Nanobody design against a DUF3297 protein

The target is a DUF3297 domain-containing protein from Malikia.

Target sequence: MSDNRPALPDHLSIDPRSPHHVAAVFEHDIGILFNGKDRSDVCEYCISEGWVKVPAGKTVDRKGFPLLIKLKGQVEVFYR

Starting nanobody, numbered sequentially along the chain: QVQLVESGGGLVQTGDSLRLSCAASGRTSYIPNMGWFRQAPGKERELVAAIKVPSGKPYYADFAKGRFTISRDNAKNMLYLRMSSLKPEDTAVYYCAASFTLSASLIEESIKYWGQGTQVTVSS

Predicted starting complex, target first:
């Protein structure tokens, strides 16, 4: 029984300060399809609202977290 | 800004073990995805191993499986790579790298922070 992984949430953020951070899912490798294409640069997603957030270049904020830009589109998530 | 500083490289013999360390310093309230890349002379830089959280399942490139172990100590902001059964083909500059992505594996294009590298040379 190797498939006891927690369900991937509708909204997930890499930022541990976010209310959408769910630490248990990060024990596994997460795949994200955006408009049907696998993207490995996603920092936050929301399936129901249909968006991902990705780095807006190389710039980071004062806390060292990358500045993000939202891209609207179809989001699918899975465990690899 | 986060700085990554690698250490532990050196000249070793075929079959030896070596542990690389990467110290993360600077202003961060969050521990990013971390991993090791390597670049041999005349070759493109390639992913060796990556780990998102200390208890998480690490990713290993095929050549590293069974020989290399990645781990991290979040309290000390350290990333480690224990390399065993080293071969001359493992000769390369090894780089610590960090990203802020949901996926555990790392791609070079998404890396936000690179170390300056540590040389590993494996003689026969």
């Amino acid at each position: 029984m190797s498939d006891n992984r927690p369900a991937l949430p509708d909204h997930l953020s890499i930022d541990p300060r976010s209310p959408h951070h769910v630490a248990a899912v990060f024990e596994h490798d997460i795949g994200i399809l955006f408009n049907g294409k696998d993207r490995s640069d996603v920092c936050e997603y929301c399936i129901s609202e249909g968006w991902v957030k990705v780095p807006a270049g190389k710039t980071v904020d004062r806390k060292g977290f990358p500045l993000l830009i939202k891209l609207k589109g179809q989001v699918e998530v899975f465990y690899r | 800004q986060v700085q990554l500083v690698e250490s532990g490289g050196g000249l070793v013999q075929t079959g030896d073990s070596l542990r690389l360390s990467c110290a993360a310093s600077g202003r961060t309230s969050y521990i990013p995805n971390m991993g090791w890349f390597r670049q041999a002379p005349g070759k493109e830089r390639e992913l060796v191993a990556a780990i998102k959280v200390p208890s998480g399942k690490p990713y290993y490139a095929d050549f590293a499986k069974g020989r290399f172990t990645i781990s991290r100590d979040n309290a000390k902001n350290m990333l480690y790579l224990r390399m065993s059964s080293l071969k001359p083909e493992d000769t390369a500059v090894y780089y610590c790298a960090a990203s802020f992505t949901l996926s555990a594996s790392l791609i070079e294009e998404s890396i936000k922070y690179w170390g300056q590298g540590t040389q590993v040379t494996v003689s026969s």

Every structure and binding outcome here comes from prediction, and nothing has been measured.

Round 1 changes S to W at position 103, in CDR3, and is predicted to destabilize the complex. The serine hydrogen-bonds to the backbone of target I30, whereas the tryptophan lies against target S40 and R80. A large ring may be a poor match for this polar spot. The starting design remains the parent, the best design so far.

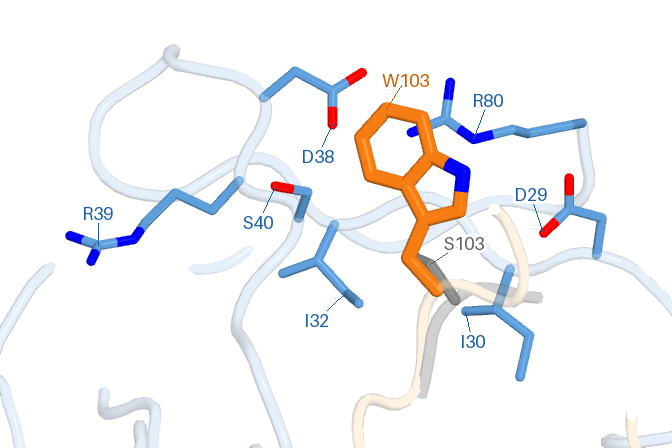
S to W at position 103 near target I30, S40 and R80, with the old side chain gray, the new one orange and the target's residues blue. Each close-up shows one of several predicted models, with close polar atoms joined by dashes; only those that persist from model to model count as bonds in the text.

Round 2 tries S to K at position 103, which also scores below the parent. The lysine trades the bond to target I30 for contact with target S40 and brings its positive charge close to target R80, where repulsion is a likely cost. Binder S55 also loses its hydrogen bond to target E27. The serine stays.

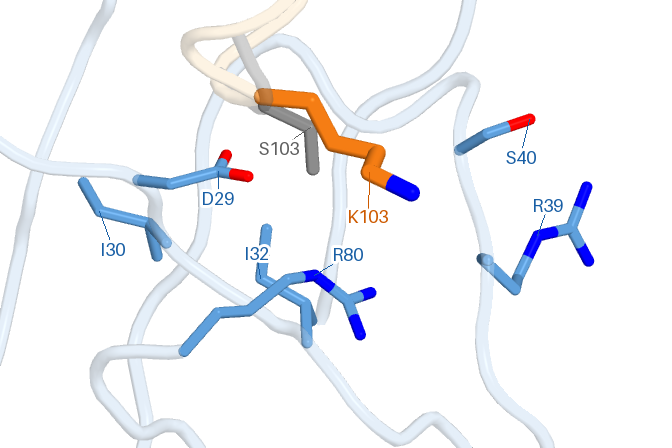
S to K at position 103, with target I30, S40 and R80.

In round 3, K to M at position 112 in CDR3 is expected to give a stronger binder. The lysine rests on target P55 and P66 and hydrogen-bonds to the backbone of target G57. Methionine gives up that bond, keeps both prolines and adds contact with target K58. An uncharged, flexible chain plausibly suits a surface made of proline rings and a lysine. Although binder S55 and S103 lose their hydrogen bonds to the target, this design becomes the parent.

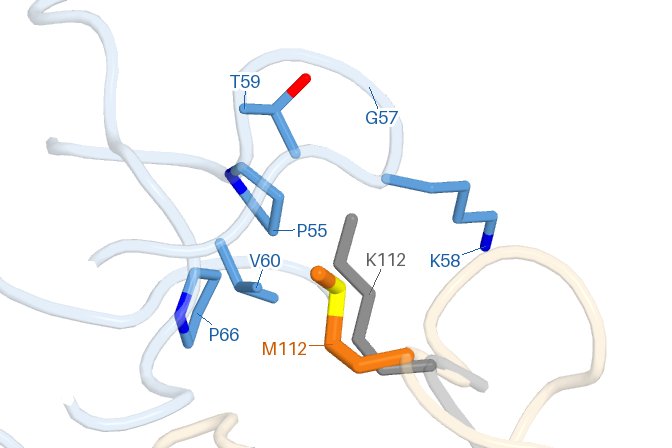
K to M at position 112, with target P55, G57, K58 and P66.

Round 4, P to I at position 32 in CDR1, is predicted to be very harmful. The proline sits against target I14, while the isoleucine meets target F26. Binder K52 loses its contact with that same F26, and binder A104 and E109 lose backbone hydrogen bonds to target D29 and K58. Such scattered effects suggest that the rigid proline helps set the arrangement of the loops, and it is retained.

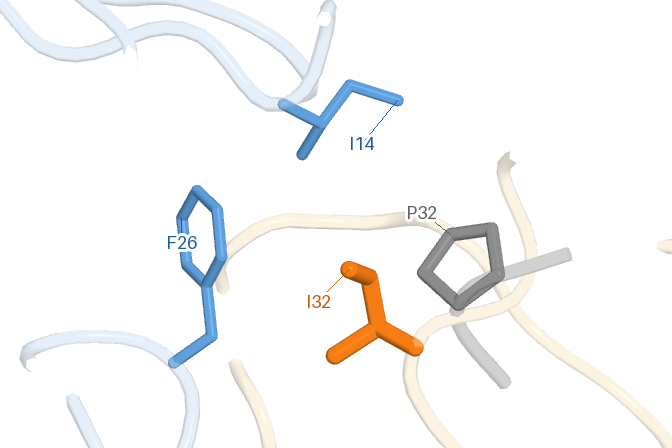
P to I at position 32, with target I14 and F26.

Round 5 combines Y to F at position 30 in CDR1 with F to I at position 100 in CDR3, and the predicted effect is negative. Binder Y30 touches target P16 and F65, and its replacement keeps P16 but swaps F65 for I14 and H21. Binder F100 covers target F65 and P66, while the isoleucine leaves P66 and reaches I14. Poorer coverage of the target's F65 and P66 rings may be responsible, but the two changes cannot be separated. Neither is kept.

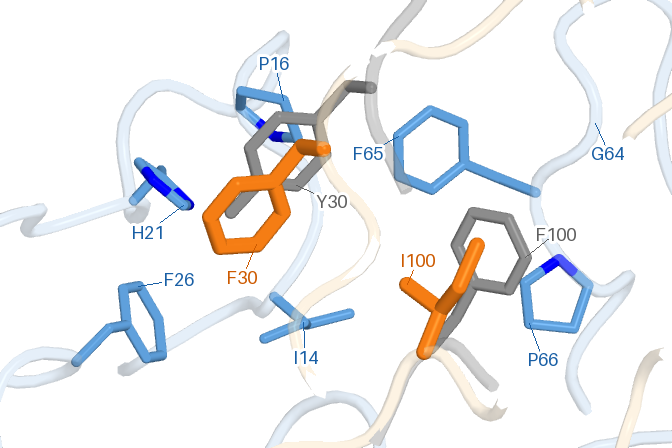
Y to F at position 30 and F to I at position 100, with target I14, P16, H21, F65 and P66.

Round 6 pairs F to L at position 100 with S to Y at position 103 and scores far below the parent. The leucine holds on to target P66 but loses F65. The tyrosine replaces a serine that now only grazes the target, and it settles against target S40 and R80, as the tryptophan did. Both the missing ring at 100 and the added bulk at 103 are plausible causes, and both changes are dropped.

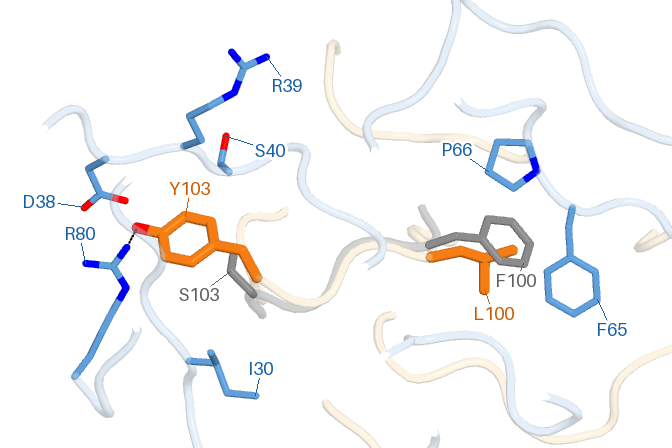
F to L at position 100 and S to Y at position 103, with target S40, F65, P66 and R80.

For round 7, S to R at position 105 in CDR3 is predicted to be harmless, though no improvement. The serine has only faint contact with target D29 and S40. The arginine lies along target R80, so the added contact may be offset by the meeting of two positive charges. The parent is unchanged.

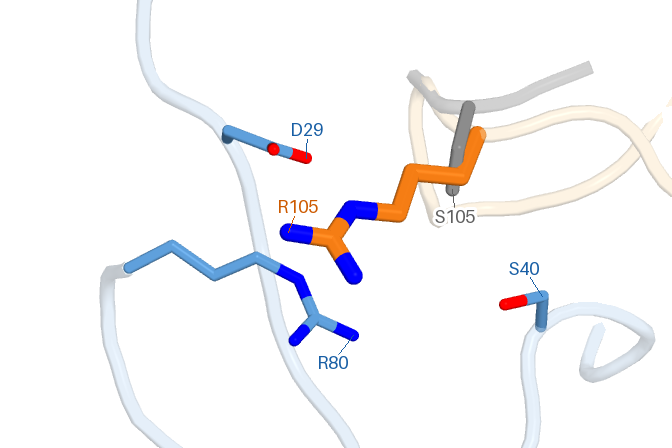
S to R at position 105, with target D29, S40 and R80.

Round 8 changes L to I at position 102 in CDR3 and scores level with the parent. The leucine fills a largely hydrophobic pocket that includes target L12, F26, I32, V42 and Y45, and its backbone hydrogen-bonds to that of target V42. Isoleucine preserves all of this, exchanging target S13 and I14 for I30. The pocket appears to accept either shape, and the leucine stays.

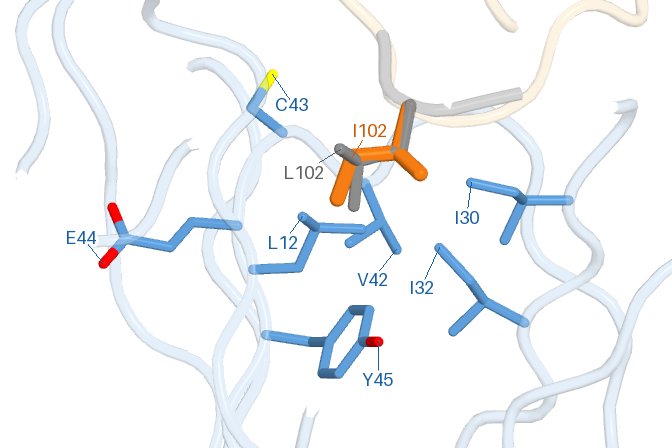
L to I at position 102, with target L12, I30, I32, V42 and Y45.

With Y to P at position 30, round 9 is expected to be a much weaker binder. The tyrosine's contacts with target P16 and F65 vanish, and the proline makes no lasting contact of its own. Proline probably lacks the reach, and it may also distort CDR1. The change is discarded.

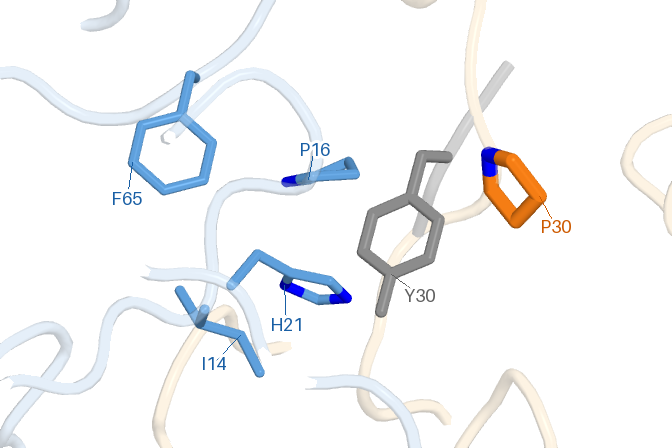
Y to P at position 30, with target P16 and F65.

Round 10 changes S to D at position 103 and is predicted to stabilize the complex. Where the serine only skims the target, the aspartate rests on target S40, though close to the like charge of target D38. Binder K52 leaves target F26 and gains a salt bridge to target D29 and a hydrogen bond to the backbone of target H28. A small acid may suit the neighborhood of target R80 better than the large or positive residues did, but no salt bridge to it appears in this model. D103 joins M112 in the new parent.

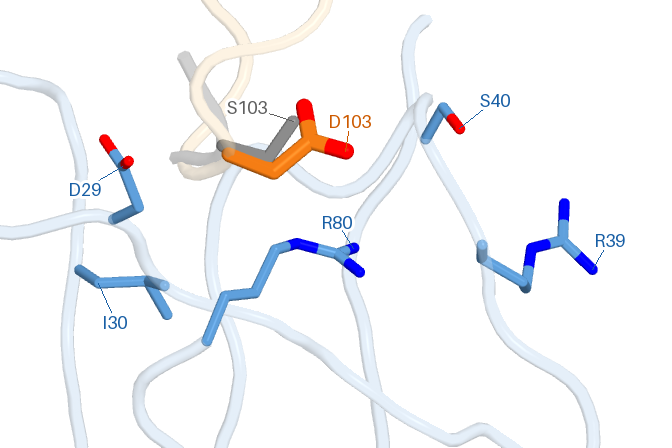
S to D at position 103, with target D29, I30, S40 and R80.

Round 11 repeats Y to P at position 30 on this parent, and the predicted effect is again strongly negative. The tyrosine here touches target P16, H21 and F65, and the proline keeps none of them. Binder D103 gains a salt bridge to target R80, which evidently does not make up for the loss. Y30 is retained.

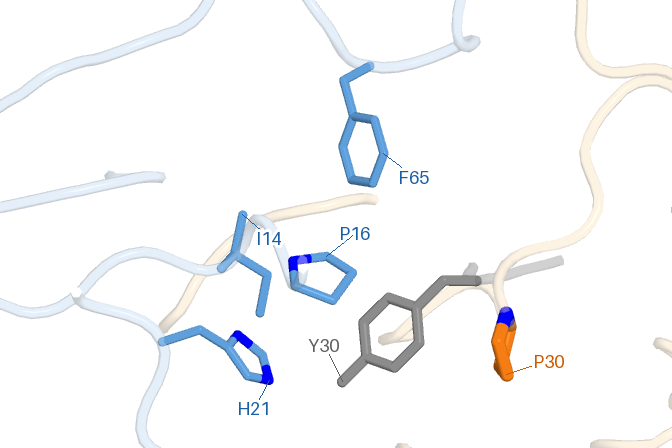
Y to P at position 30, with target P16, H21 and F65.

In round 12, T to A at position 101 in CDR3 scores below the parent. Both residues touch target D41, so the direct contact does not explain the result. Binder L102 and D103 lose contact with target S13 and S40 respectively, hinting that the branched threonine helps position its neighbors. The parent keeps it.

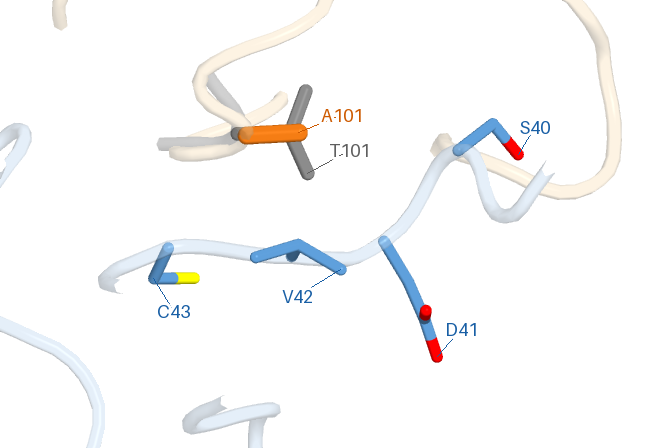
T to A at position 101, with target S40, D41 and V42.

Round 13, R to Y at position 27 in CDR1, is predicted to destabilize the complex severely. The arginine only brushes target R62 and K63, while the tyrosine hydrogen-bonds to target D15 and lies against P16, R17 and F65. Meanwhile, binder I111 loses its backbone hydrogen bond to target K58, and binder M112 loses touch with the same residue. The new CDR1 contacts may come at the expense of how CDR3 sits. The change is not kept.

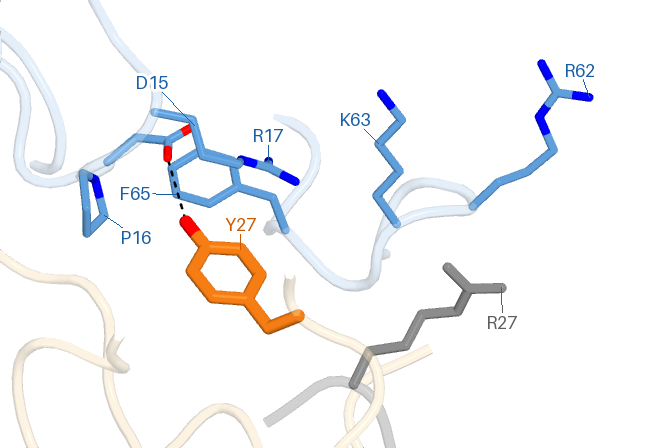
R to Y at position 27, with target D15, P16, R17, R62, K63 and F65.

Round 14 makes two changes, K to R at position 52 in CDR2 and S to R at position 105, and together they are predicted to be helpful. Binder R52 hydrogen-bonds to the backbone of target F26, replacing the lysine's links to target H28 and D29. Binder R105, unlike the serine, forms a salt bridge to target D38, though it is also near target R80, which now pairs with binder D103. These alternating charges may complement each other. R105 alone made no difference in round 7, but that parent lacked D103, so the credit cannot be assigned. Both changes carry forward.

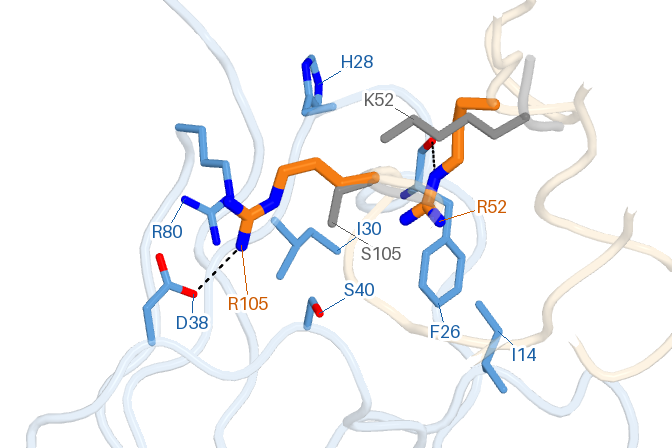
K to R at position 52 and S to R at position 105, with target F26, H28, D38 and R80.

Round 15 reverts D to S at position 103 and M to K at position 112, and the result is expected to be a weaker binder. The serine still touches target S40 but lacks the salt bridge to target R80, and binder R105 loses its bridge to target D38. The lysine regains the bond to target G57 and gives up contact with target K58. This agrees with the separate gains in rounds 3 and 10, and the parent stands.

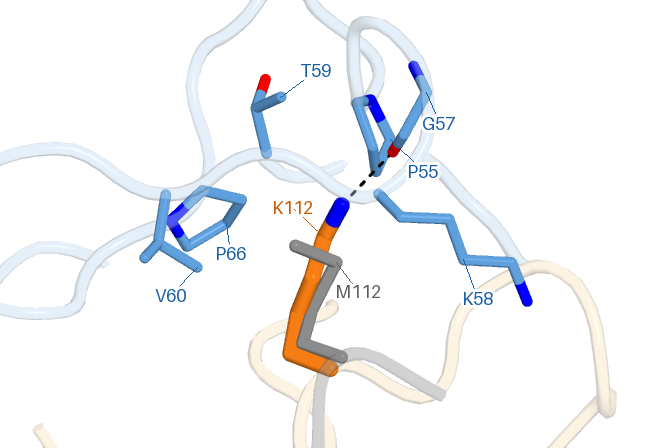
M to K at position 112, with target P55, G57, K58 and P66.

In round 16, A to L at position 104 in CDR3 scores above the parent and is kept. Both side chains make only marginal contact with target D29, so the local contacts do not explain the gain. The differences lie in CDR1, where binder R27 hydrogen-bonds to the backbone of target R62 and binder Y30 reaches target R17 and K63.

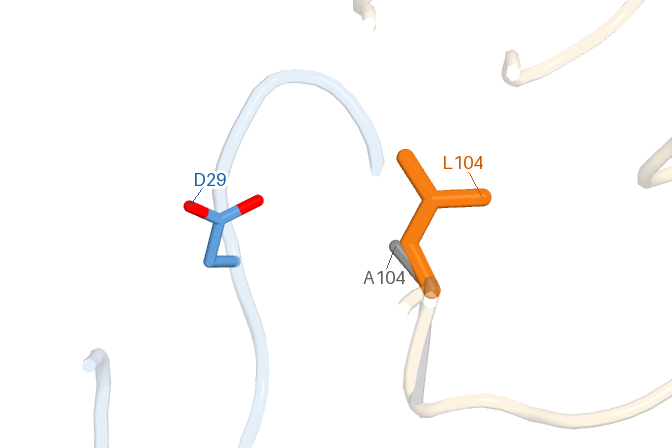
A to L at position 104, with target D29.

The round 16 design is the best overall, carrying R52, D103, L104, R105 and M112. It scores far above the starting nanobody, and its interface is predicted with confidence.

Final sequence: QVQLVESGGGLVQTGDSLRLSCAASGRTSYIPNMGWFRQAPGKERELVAAIRVPSGKPYYADFAKGRFTISRDNAKNMLYLRMSSLKPEDTAVYYCAASFTLDLRLIEESIMYWGQGTQVTVSS

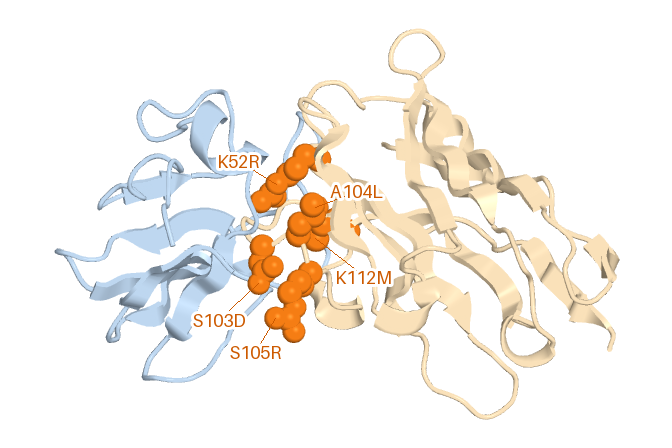
The final complex, with the target pale blue, the binder pale orange and the side chains that differ from the start as orange spheres.

Against this target, the predictions favor a CDR3 anchored by leucine or isoleucine at binder position 102, in the pocket around target F26, I32 and V42. They favor threonine beside it at 101 and methionine at 112 against target P55, K58 and P66. They also lean toward phenylalanine at 100 over target F65 and P66, although that position was only changed alongside others. In CDR1, the preferred binder residues are R27, Y30 near target P16, and P32 against target I14.

Near target S40 and R80, the predictions favor aspartate at binder position 103. Arginines at 52 and 105 are supported as a pair, and leucine at 104 is favored for reasons that remain unclear. The changes to avoid are large or positive side chains at 103, proline at 30, isoleucine at 32, tyrosine at 27 and alanine at 101.